# Minibinder substitutions against a Rhodococcus diguanylate cyclase domain-containing protein

The target is a diguanylate cyclase domain-containing protein from Rhodococcus.

Target sequence: MSSRPGVGDALVFLIVCPDTASVEEAITLATRITELQIGADSAGHELRFTASVGVAVAGPEETRETLIRRADAAMYHAKATGRGYAVAP

Starting binder sequence: MAVLRPSPRYRNPDPAAFPLTAREYLRRARERRGGRFTLESLRYYFRAAYREWREGGRIVIFVSIDDSEDARELFAALLAEARRRGFAIFPYR

Predicted starting complex, target first:
Amino acid sequence: MSSRPGVGDALVFLIVCPDTASVEEAITLATRITELQIGADSAGHELRFTASVGVAVAGPEETRETLIRRADAAMYHAKATGRGYAVAP
Amino acid sequence: MAVLRPSPRYRNPDPAAFPLTAREYLRRARERRGGRFTLESLRYYFRAAYREWREGGRIVIFVSIDDSEDARELFAALLAEARRRGFAIFPYR
């Protein structure tokens, strides 16, 4: 991969929620991650939002790979639109 | 169909005992797997945690963190929040 700033510098983590977790709990974490960065936005754009979050909930018979790709796509959508998080449709 | 589910024994590192930044954590994971980080690399990095991933966790979350001096505090807070909720965090890429 050549020198694309931002893309090569991003650190990506996968979080897997236990069966007992609700969608609301997952969104609470996503919101919390967003809030942990909030002070930087009011200080100026050079402290741009440093984390973007994508959330996906498995459909019936969804494979592991498609679930992960949907969450990844949601994460990129949040980044592209300047939102802290997005939920895959 | 199988959905991702973390091993019941897997625990996120204790943030208070985790001195590494998110960048260093991910770098160490990548170095163990030859510089690429994929689902297979993740399995090798957390082999003990992954050998029991046979059943669904129905909800997954991807977090992208731009590497900066602020990322250390964010990552430590992320680990603390996930640990309180029983969510498992894995470096992905």
């Amino acid at each position: 991969m050549s020198s694309r700033p931002g893309v090569g510098d991003a650190l990506v983590f996968l979080i897997v929620c236990p069966d007992t977790a609700s969608v609301e709990e997952a969104i609470t974490l996503a919101t919390r991650i967003t809030e942990l960065q909030i002070g930087a936005d009011s200080a100026g754009h050079e402290l741009r939002f440093t984390a973007s979050v994508g959330v996906a909930v498995a459909g019936p018979e969804e494979t592991r790979e498609t679930l992960i790709r949907r969450a990844d796509a949601a994460m990129y959508h949040a980044k592209a639109t300047g939102r802290g998080y997005a939920v895959a449709p | 169909m199988a959905v991702l589910r973390p091993s019941p024994r897997y625990r996120n590192p204790d943030p208070a005992a985790f001195p590494l930044t998110a960048r260093e954590y991910l770098r160490r994971a990548r170095e163990r797997r030859g510089g690429r980080f994929t689902l297979e690399s993740l399995r090798y990095y957390f082999r003990a945690a992954y050998r029991e991933w046979r059943e669904g966790g129905r909800i997954v979350i991807f977090v992208s963190i731009d590497d900066s001096e602020d990322a250390r505090e964010l990552f430590a807070a992320l680990l603390a929040e996930a640990r309180r909720r029983g969510f498992a965090i894995f470096p992905y890429r």

None of these binders has been made or assayed; all structures and binding effects are predictions.

## p.Arg58Phe + p.Gly86Arg

This mutant is predicted to destabilize the complex severely, leaving no reliable binding pose. In the parent sequence, Arg58, just before the binder's first strand, hydrogen-bonds to target Ala58 through both backbone and side chain, while loop residue Gly86 only grazes target Pro18. Phenylalanine cannot supply the side-chain bond, and arginine is less flexible in its backbone than glycine, so either could be responsible.

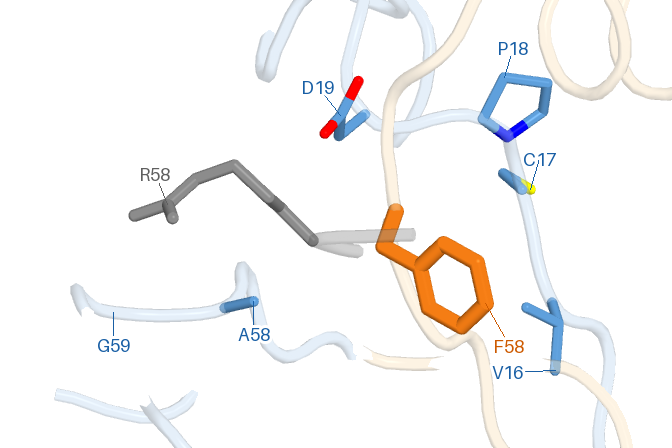
Close-up of p.Arg58Phe near target Asp19 and Ala58, with the old side chain gray, the new one orange and target residues blue. The close-ups each come from a single predicted structure, whose polar contacts are dashed; the text goes by what most predictions agree on, which may be fewer bonds.

## p.Phe62Leu + p.Phe87Tyr

Predicted stability is essentially unchanged, and the parent sequence stays. In the binder's first strand, Leu62 retains target Leu14, Ala71 and Asp72 but gives up Val12, Ile68 and Met75. Binder loop residue Tyr87 still rests on target Ile15, Cys17, Pro18 and Leu29, losing Ala21, Glu25 and Ala26. The lost contacts may be peripheral.

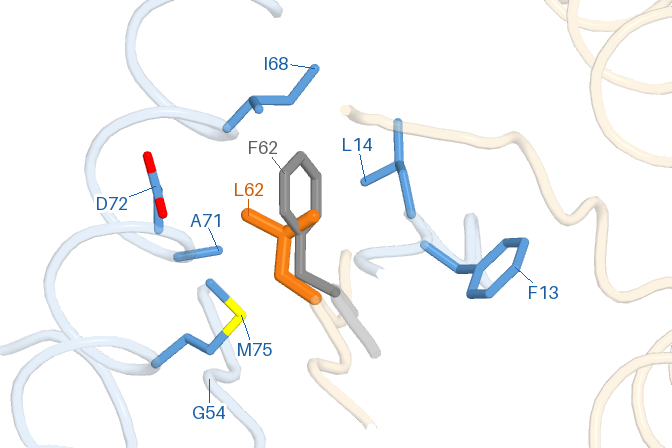
p.Phe62Leu beside target Leu14, Ile68, Ala71, Asp72 and Met75.

## p.Leu78Val + p.Phe90Tyr

Together these substitutions are predicted to destabilize the complex. In the binder's third helix, the shorter Val78 keeps target Ile33 but trades Ile15 for Phe13. Tyr90, in the second strand, contacts target Leu14 and Val16 as phenylalanine does, while its neighbors Pro91 and Tyr92 lose some packing. Reduced reach or an added hydroxyl may suit this nonpolar surface poorly.

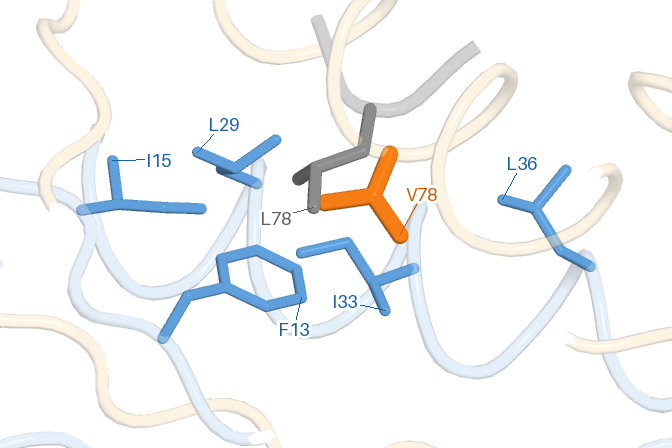
p.Leu78Val among target Phe13, Ile15 and Ile33.

## p.Arg58Met + p.Tyr92His

The pair is predicted to destabilize the complex sharply, and no dependable pose emerges. Methionine cannot reproduce the side-chain bond from binder Arg58 to target Ala58. Histidine replaces the binder's Tyr92, a second-strand residue covering target Val12, Phe13, Leu14 and Ile68. A second loss of pose on replacing Arg58 casts suspicion on that position without isolating it.

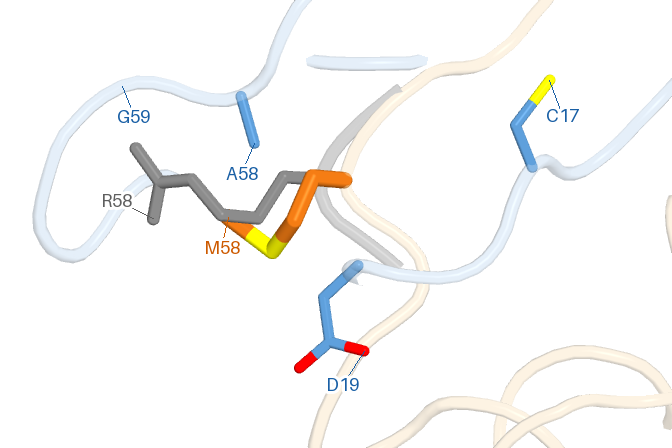
p.Arg58Met near target Cys17, Asp19 and Ala58.

## p.Ser64Glu + p.Leu74Arg

This mutant is predicted to stabilize the complex and becomes the parent sequence. Glu64, in the binder's first strand, keeps serine's backbone bond to target Ser52 and its contact with Met75, adding packing on Ala10 and a salt bridge to Lys79. In the third helix, Arg74 holds target Leu36 but loses Gln37.

The pose shifts, bringing binder Phe37 onto target Asp72 and binder Leu39 onto target Glu65 and Arg69. Charge pairing is a plausible source of the gain, though the rearrangement may contribute.

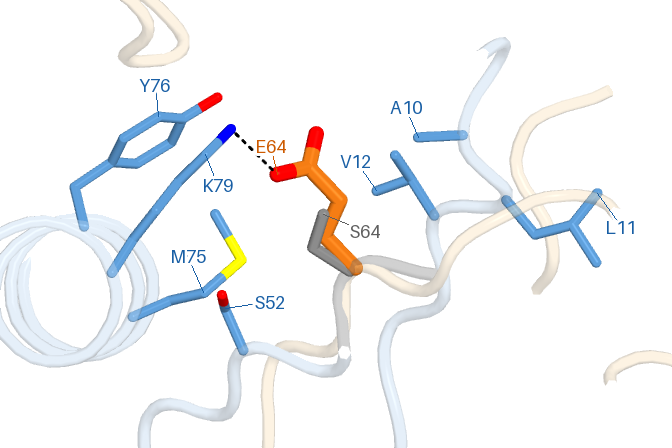
p.Ser64Glu with target Ala10, Ser52, Met75 and Lys79.

## p.Ile65Thr + p.Phe90Leu

A large destabilization is predicted. The binder's first-strand Ile65 sits against target Leu11, Phe49 and Ala51; threonine loses Phe49, although it hydrogen-bonds to the Thr50 backbone. Binder Leu90 packs on target Leu14 and Val16, and the Phe37 and Leu39 contacts of the binder disappear. The new bond may be poor compensation for making a hydrophobic site more polar.

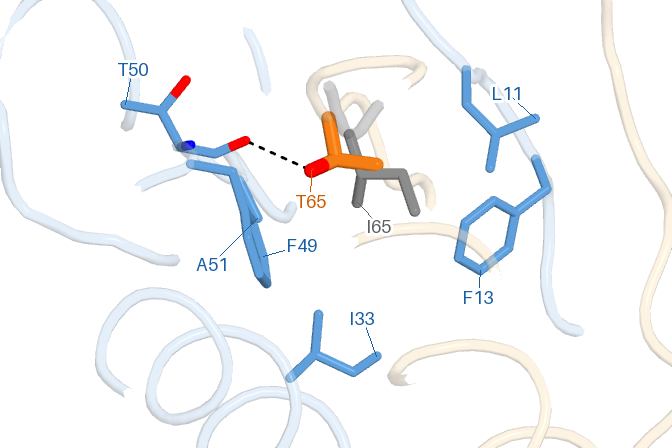
p.Ile65Thr among target Leu11, Phe49, Thr50 and Ala51.

## p.Asp67Tyr + p.Leu78Val

These substitutions are predicted to destabilize the complex. Tyr67, in the loop after the binder's first strand, lacks aspartate's backbone bond to target Asp9 and its contact with Ala10. Binder Leu78 spans target Leu29, Arg32, Ile33 and Leu36, whereas valine reaches only Leu36 in the shifted pose. Both mutants with Val78 fare worse, suggesting that this helical position needs leucine's length.

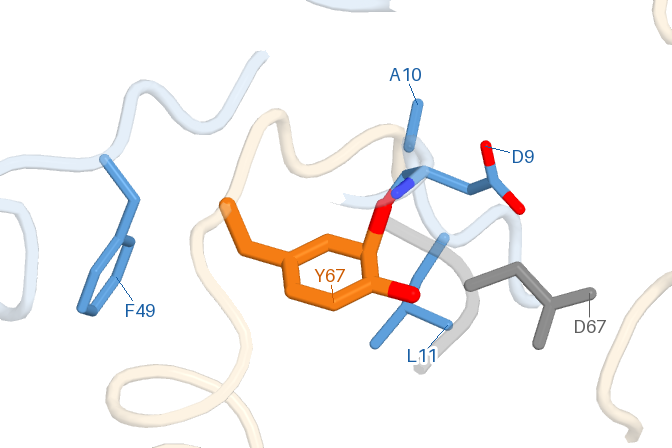
p.Asp67Tyr near target Asp9, Ala10 and Leu11, with the old binder superimposed on the new pose.

## p.Arg72Ile + p.Ala88Val

The complex is predicted to be destabilized here. Ile72, in the binder's third helix, touches target Leu11 as arginine does, and second-strand Val88 preserves the backbone bond to target Val16. Binder Phe37 and Leu39 lose their contacts, but nothing at the substituted sites explains the result.

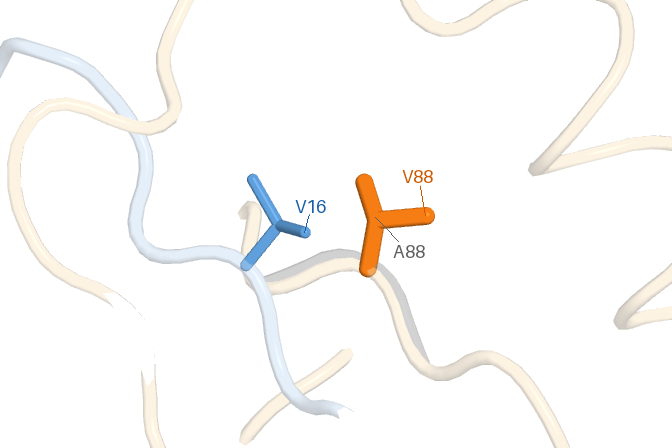
p.Ala88Val next to target Val16.

## p.Arg23Met + p.Phe90Glu

This combination is predicted to destabilize the complex greatly, with no trustworthy pose. Arg23, in the binder's first helix, only brushes target Asp9, whereas binder Phe90 pairs with the backbone of target Leu14 and packs on Val16. A charge beside those nonpolar residues is the likelier problem.

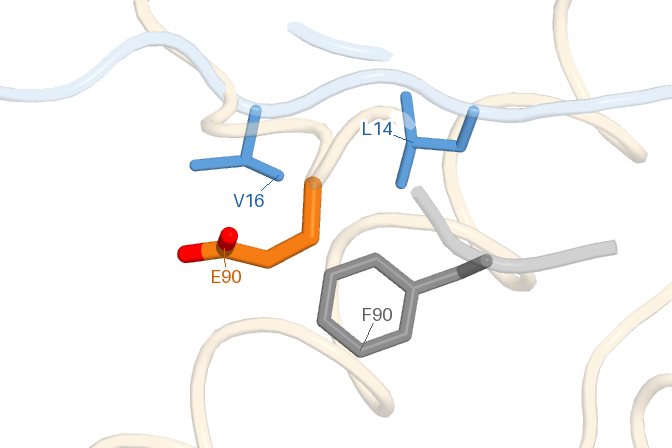
p.Phe90Glu by target Leu14 and Val16, with the mutant superimposed on the earlier design's pose.

## p.Arg30Lys + p.Phe87Ser

The prediction is that this mutant destabilizes the complex. The binder's first-helix Arg30 has only faint contact with target Met75 and Tyr76, and lysine has none that persists. Binder Ser87 merely skims the patch that phenylalanine covers, comprising target Ile15, Cys17, Pro18, Ala21 and Leu29. Since tyrosine is tolerated there, the missing ring probably matters.

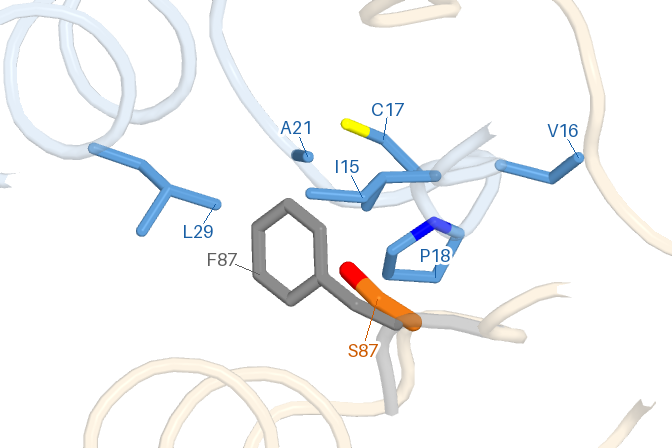
p.Phe87Ser facing target Ile15, Cys17, Pro18, Ala21 and Leu29.

## p.Gly56Lys + p.Asp67Tyr

Both loop substitutions together are predicted to destabilize the complex. Binder Lys56 loses glycine's backbone hydrogen bond to target Asp19, and no salt bridge replaces it. In a shifted pose, binder Tyr67 lies on target Leu11 and Phe49, again without the backbone bond to Asp9. Extra side-chain bulk apparently fails to make up for these bonds.

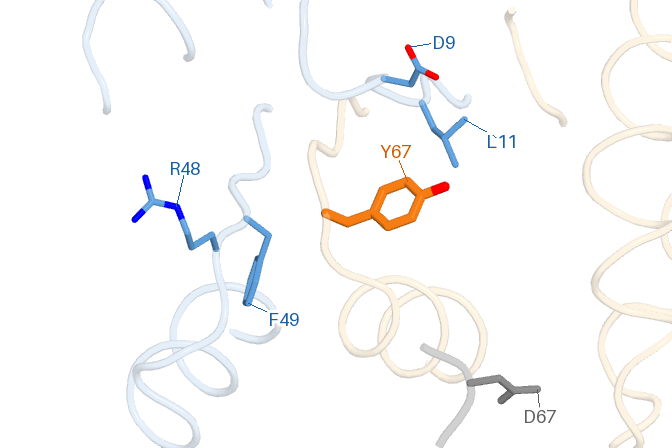
p.Asp67Tyr near target Asp9, Leu11 and Phe49, with the old binder overlaid on the new pose.

## p.Arg23Lys + p.Asp70Val

The predicted effect is neutral, so the parent sequence is retained. Binder Lys23 drops a marginal contact with target Asp9. Val70, in the binder's third helix, gains packing on target Phe49, while binder Leu39 leaves target Arg69. Tolerance of lysine at position 23 fits the idea that Glu90 causes the earlier loss of pose.

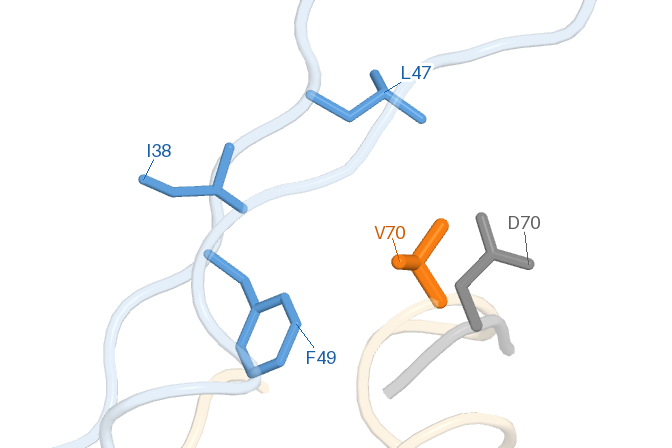
p.Asp70Val near target Ile38, Leu47 and Phe49.

## p.Tyr50Glu + p.Phe62Leu + p.Tyr92Glu

This mutant is predicted neither to stabilize nor to destabilize the complex appreciably and is not kept. In the binder's second helix, Glu50 exchanges tyrosine's packing on target Arg64, Glu65 and Ile68 for a glancing contact with Arg64. Binder Leu62 again settles on target Leu14, Ala71 and Asp72, and binder Glu92 lets go of target Val12. All three rings seem dispensable in this background.

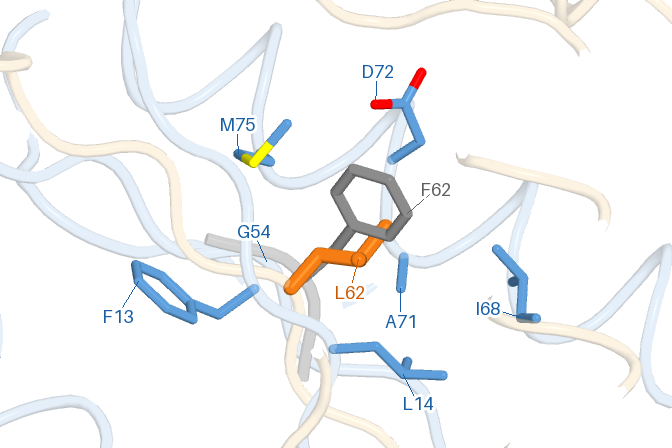
p.Phe62Leu with target Leu14, Ile68, Ala71 and Asp72.

## p.Tyr50Glu + p.Val60Phe + p.Glu64Asp

These substitutions are predicted to stabilize the complex, and all three enter the parent sequence. Phe60, in the binder's first strand, keeps valine's contacts with target Leu14, Val16 and Leu67 and extends to Arg64 and Ile68. Binder Glu50 packs on target Arg64, and the shorter binder Asp64 still pairs with target Lys79.

As the pose shifts, binder Arg32 forms a salt bridge with target Asp72. The binder's Phe37 and Leu39 contacts vanish, so their loss alone need not be harmful. Fuller packing by Phe60 is an attractive explanation, but it is not tested separately.

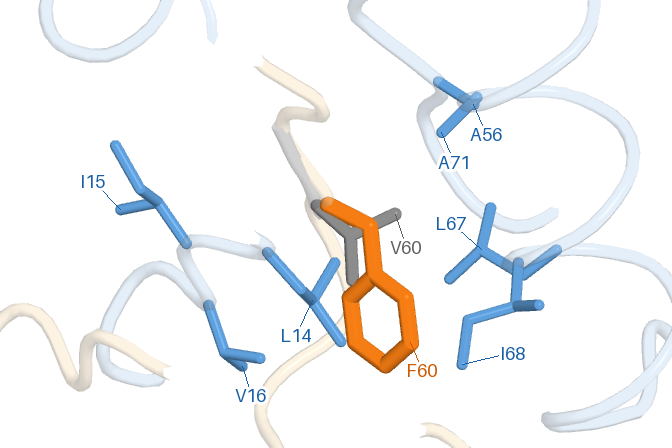
p.Val60Phe among target Leu14, Val16, Leu67 and Ile68.

## p.Ser7Phe + p.Glu52Phe

The mutant is predicted to destabilize the complex markedly. Phe7, in a binder loop previously without steady contact at that position, reaches target Ile68. Second-helix Phe52 adds target Pro18 to the existing Val16 contact. However, the pose moves, breaking the salt bridge from binder Arg32 to target Asp72 and the packing of binder Tyr45 on target Leu14. The new rings may displace a better arrangement.

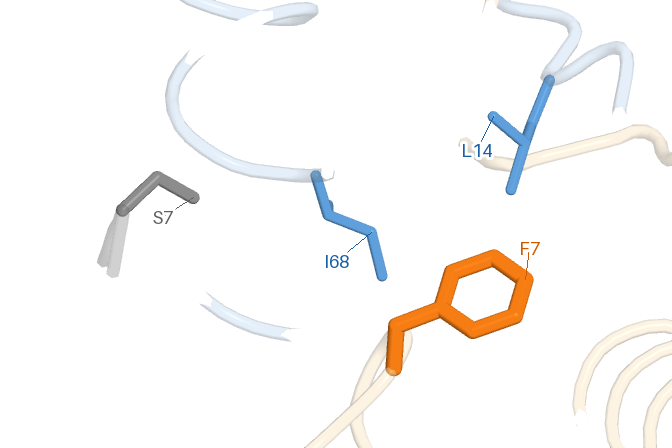
p.Ser7Phe near target Leu14 and Ile68, with the old binder placed on the new pose.

## p.Ala22Ser + p.Ile61Leu

Little change in stability is predicted, and the parent sequence stands. Ser22, in the binder's first helix, gains a hydrogen bond to target Arg69. First-strand Leu61 keeps target Val55 and its backbone bond to Ile15, exchanging packing on Cys17 and Ala26 for Ile15, Leu29, Ala30 and Val53. This pocket appears to accept either isomer.

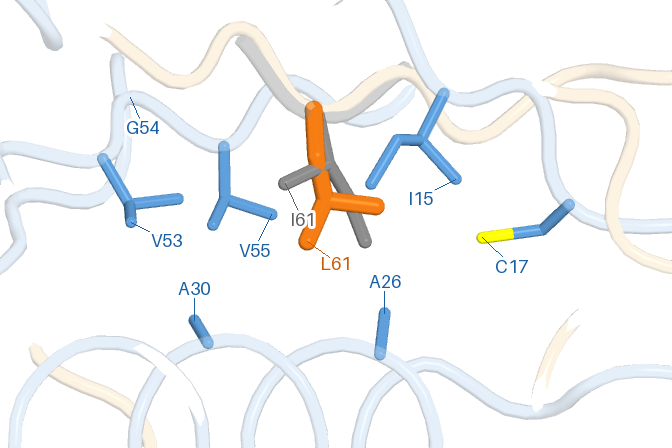
p.Ile61Leu among target Ile15, Cys17, Ala26, Val53 and Val55.

## p.Tyr45Phe + p.Phe62Leu

This pair is predicted to stabilize the complex and is carried into the parent sequence. Without its hydroxyl, the ring at position 45 in the binder's second helix adds target Phe13 to Val12 and Leu14. Binder Leu62 withdraws from target Val12, Phe13, Ile68 and Met75, keeping Leu14, Ala71 and Asp72. Earlier mutants with Leu62 are neutral, so the gain may come from Phe45, or from leucine making room for the nearby Phe45 and Phe60 rings.

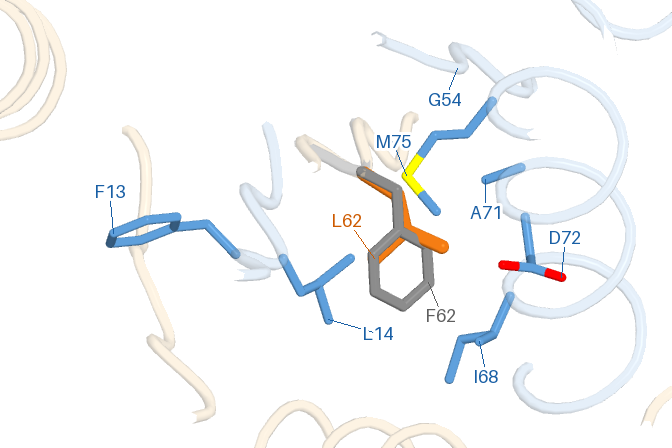
p.Phe62Leu alongside target Phe13, Leu14, Ala71 and Asp72.

## p.Asp66Glu + p.Ser68Thr + p.Ala88Leu

These substitutions are predicted to destabilize the complex substantially. The binder's strand residues Glu66 and Leu88 keep their backbone bonds to target Thr50 and Val16, respectively, and loop residue Thr68 just grazes target Phe49. The pose shifts, and binder Phe45 loses target Val12 and Phe13. Local contacts offer no clear cause, although both mutants that enlarge binder Ala88 fare worse.

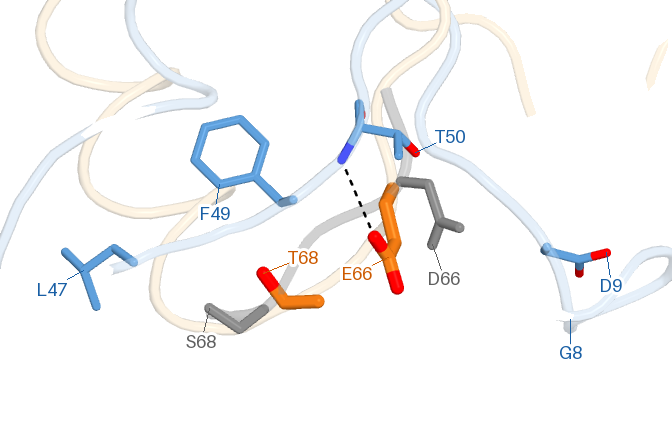
p.Asp66Glu and p.Ser68Thr near target Asp9, Phe49 and Thr50.

## Resulting design

The best design carries p.Tyr45Phe + p.Tyr50Glu + p.Val60Phe + p.Phe62Leu + p.Ser64Asp + p.Leu74Arg. Relative to the start, it is predicted to stabilize the complex greatly, and its interface is modelled with confidence.

Final binder sequence: MAVLRPSPRYRNPDPAAFPLTAREYLRRARERRGGRFTLESLRYFFRAAEREWREGGRIFILVDIDDSEDARERFAALLAEARRRGFAIFPYR

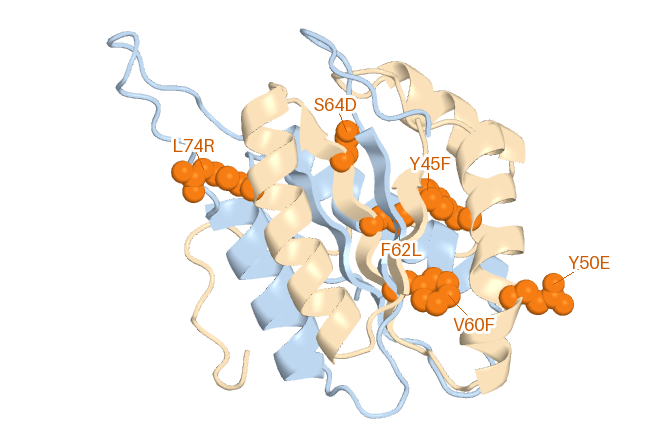
The whole final complex, with the target pale blue, the binder pale orange and side chains that differ from the start as orange spheres.

## What the target wants from a binder

The predictions favor extensive backbone pairing. Binder residues 58–66 hydrogen-bond alternately to two target strands, spanning Leu11–Cys17 and Thr50–Ala58, while binder residues 88, 90 and 92 pair with target Val16, Leu14 and Val12.

Around these strands they favor nonpolar binder side chains: Phe45, Phe60 and Leu62 around target Leu14; isoleucine or leucine at 61; Ile65 against target Leu11 and Phe49; Leu78 along the target helix from Leu29 to Leu36; and aromatic rings at 87 and 90. An acidic residue at binder position 64 complements target Lys79.

The predictions argue against replacing binder Arg58 with a hydrophobic residue, shortening Leu78, making positions 65 or 90 polar, putting serine at 87 or tyrosine at 67, enlarging Ala88, and adding rings at both 7 and 52. Every mutant combines substitutions, so these single-position preferences remain inferences.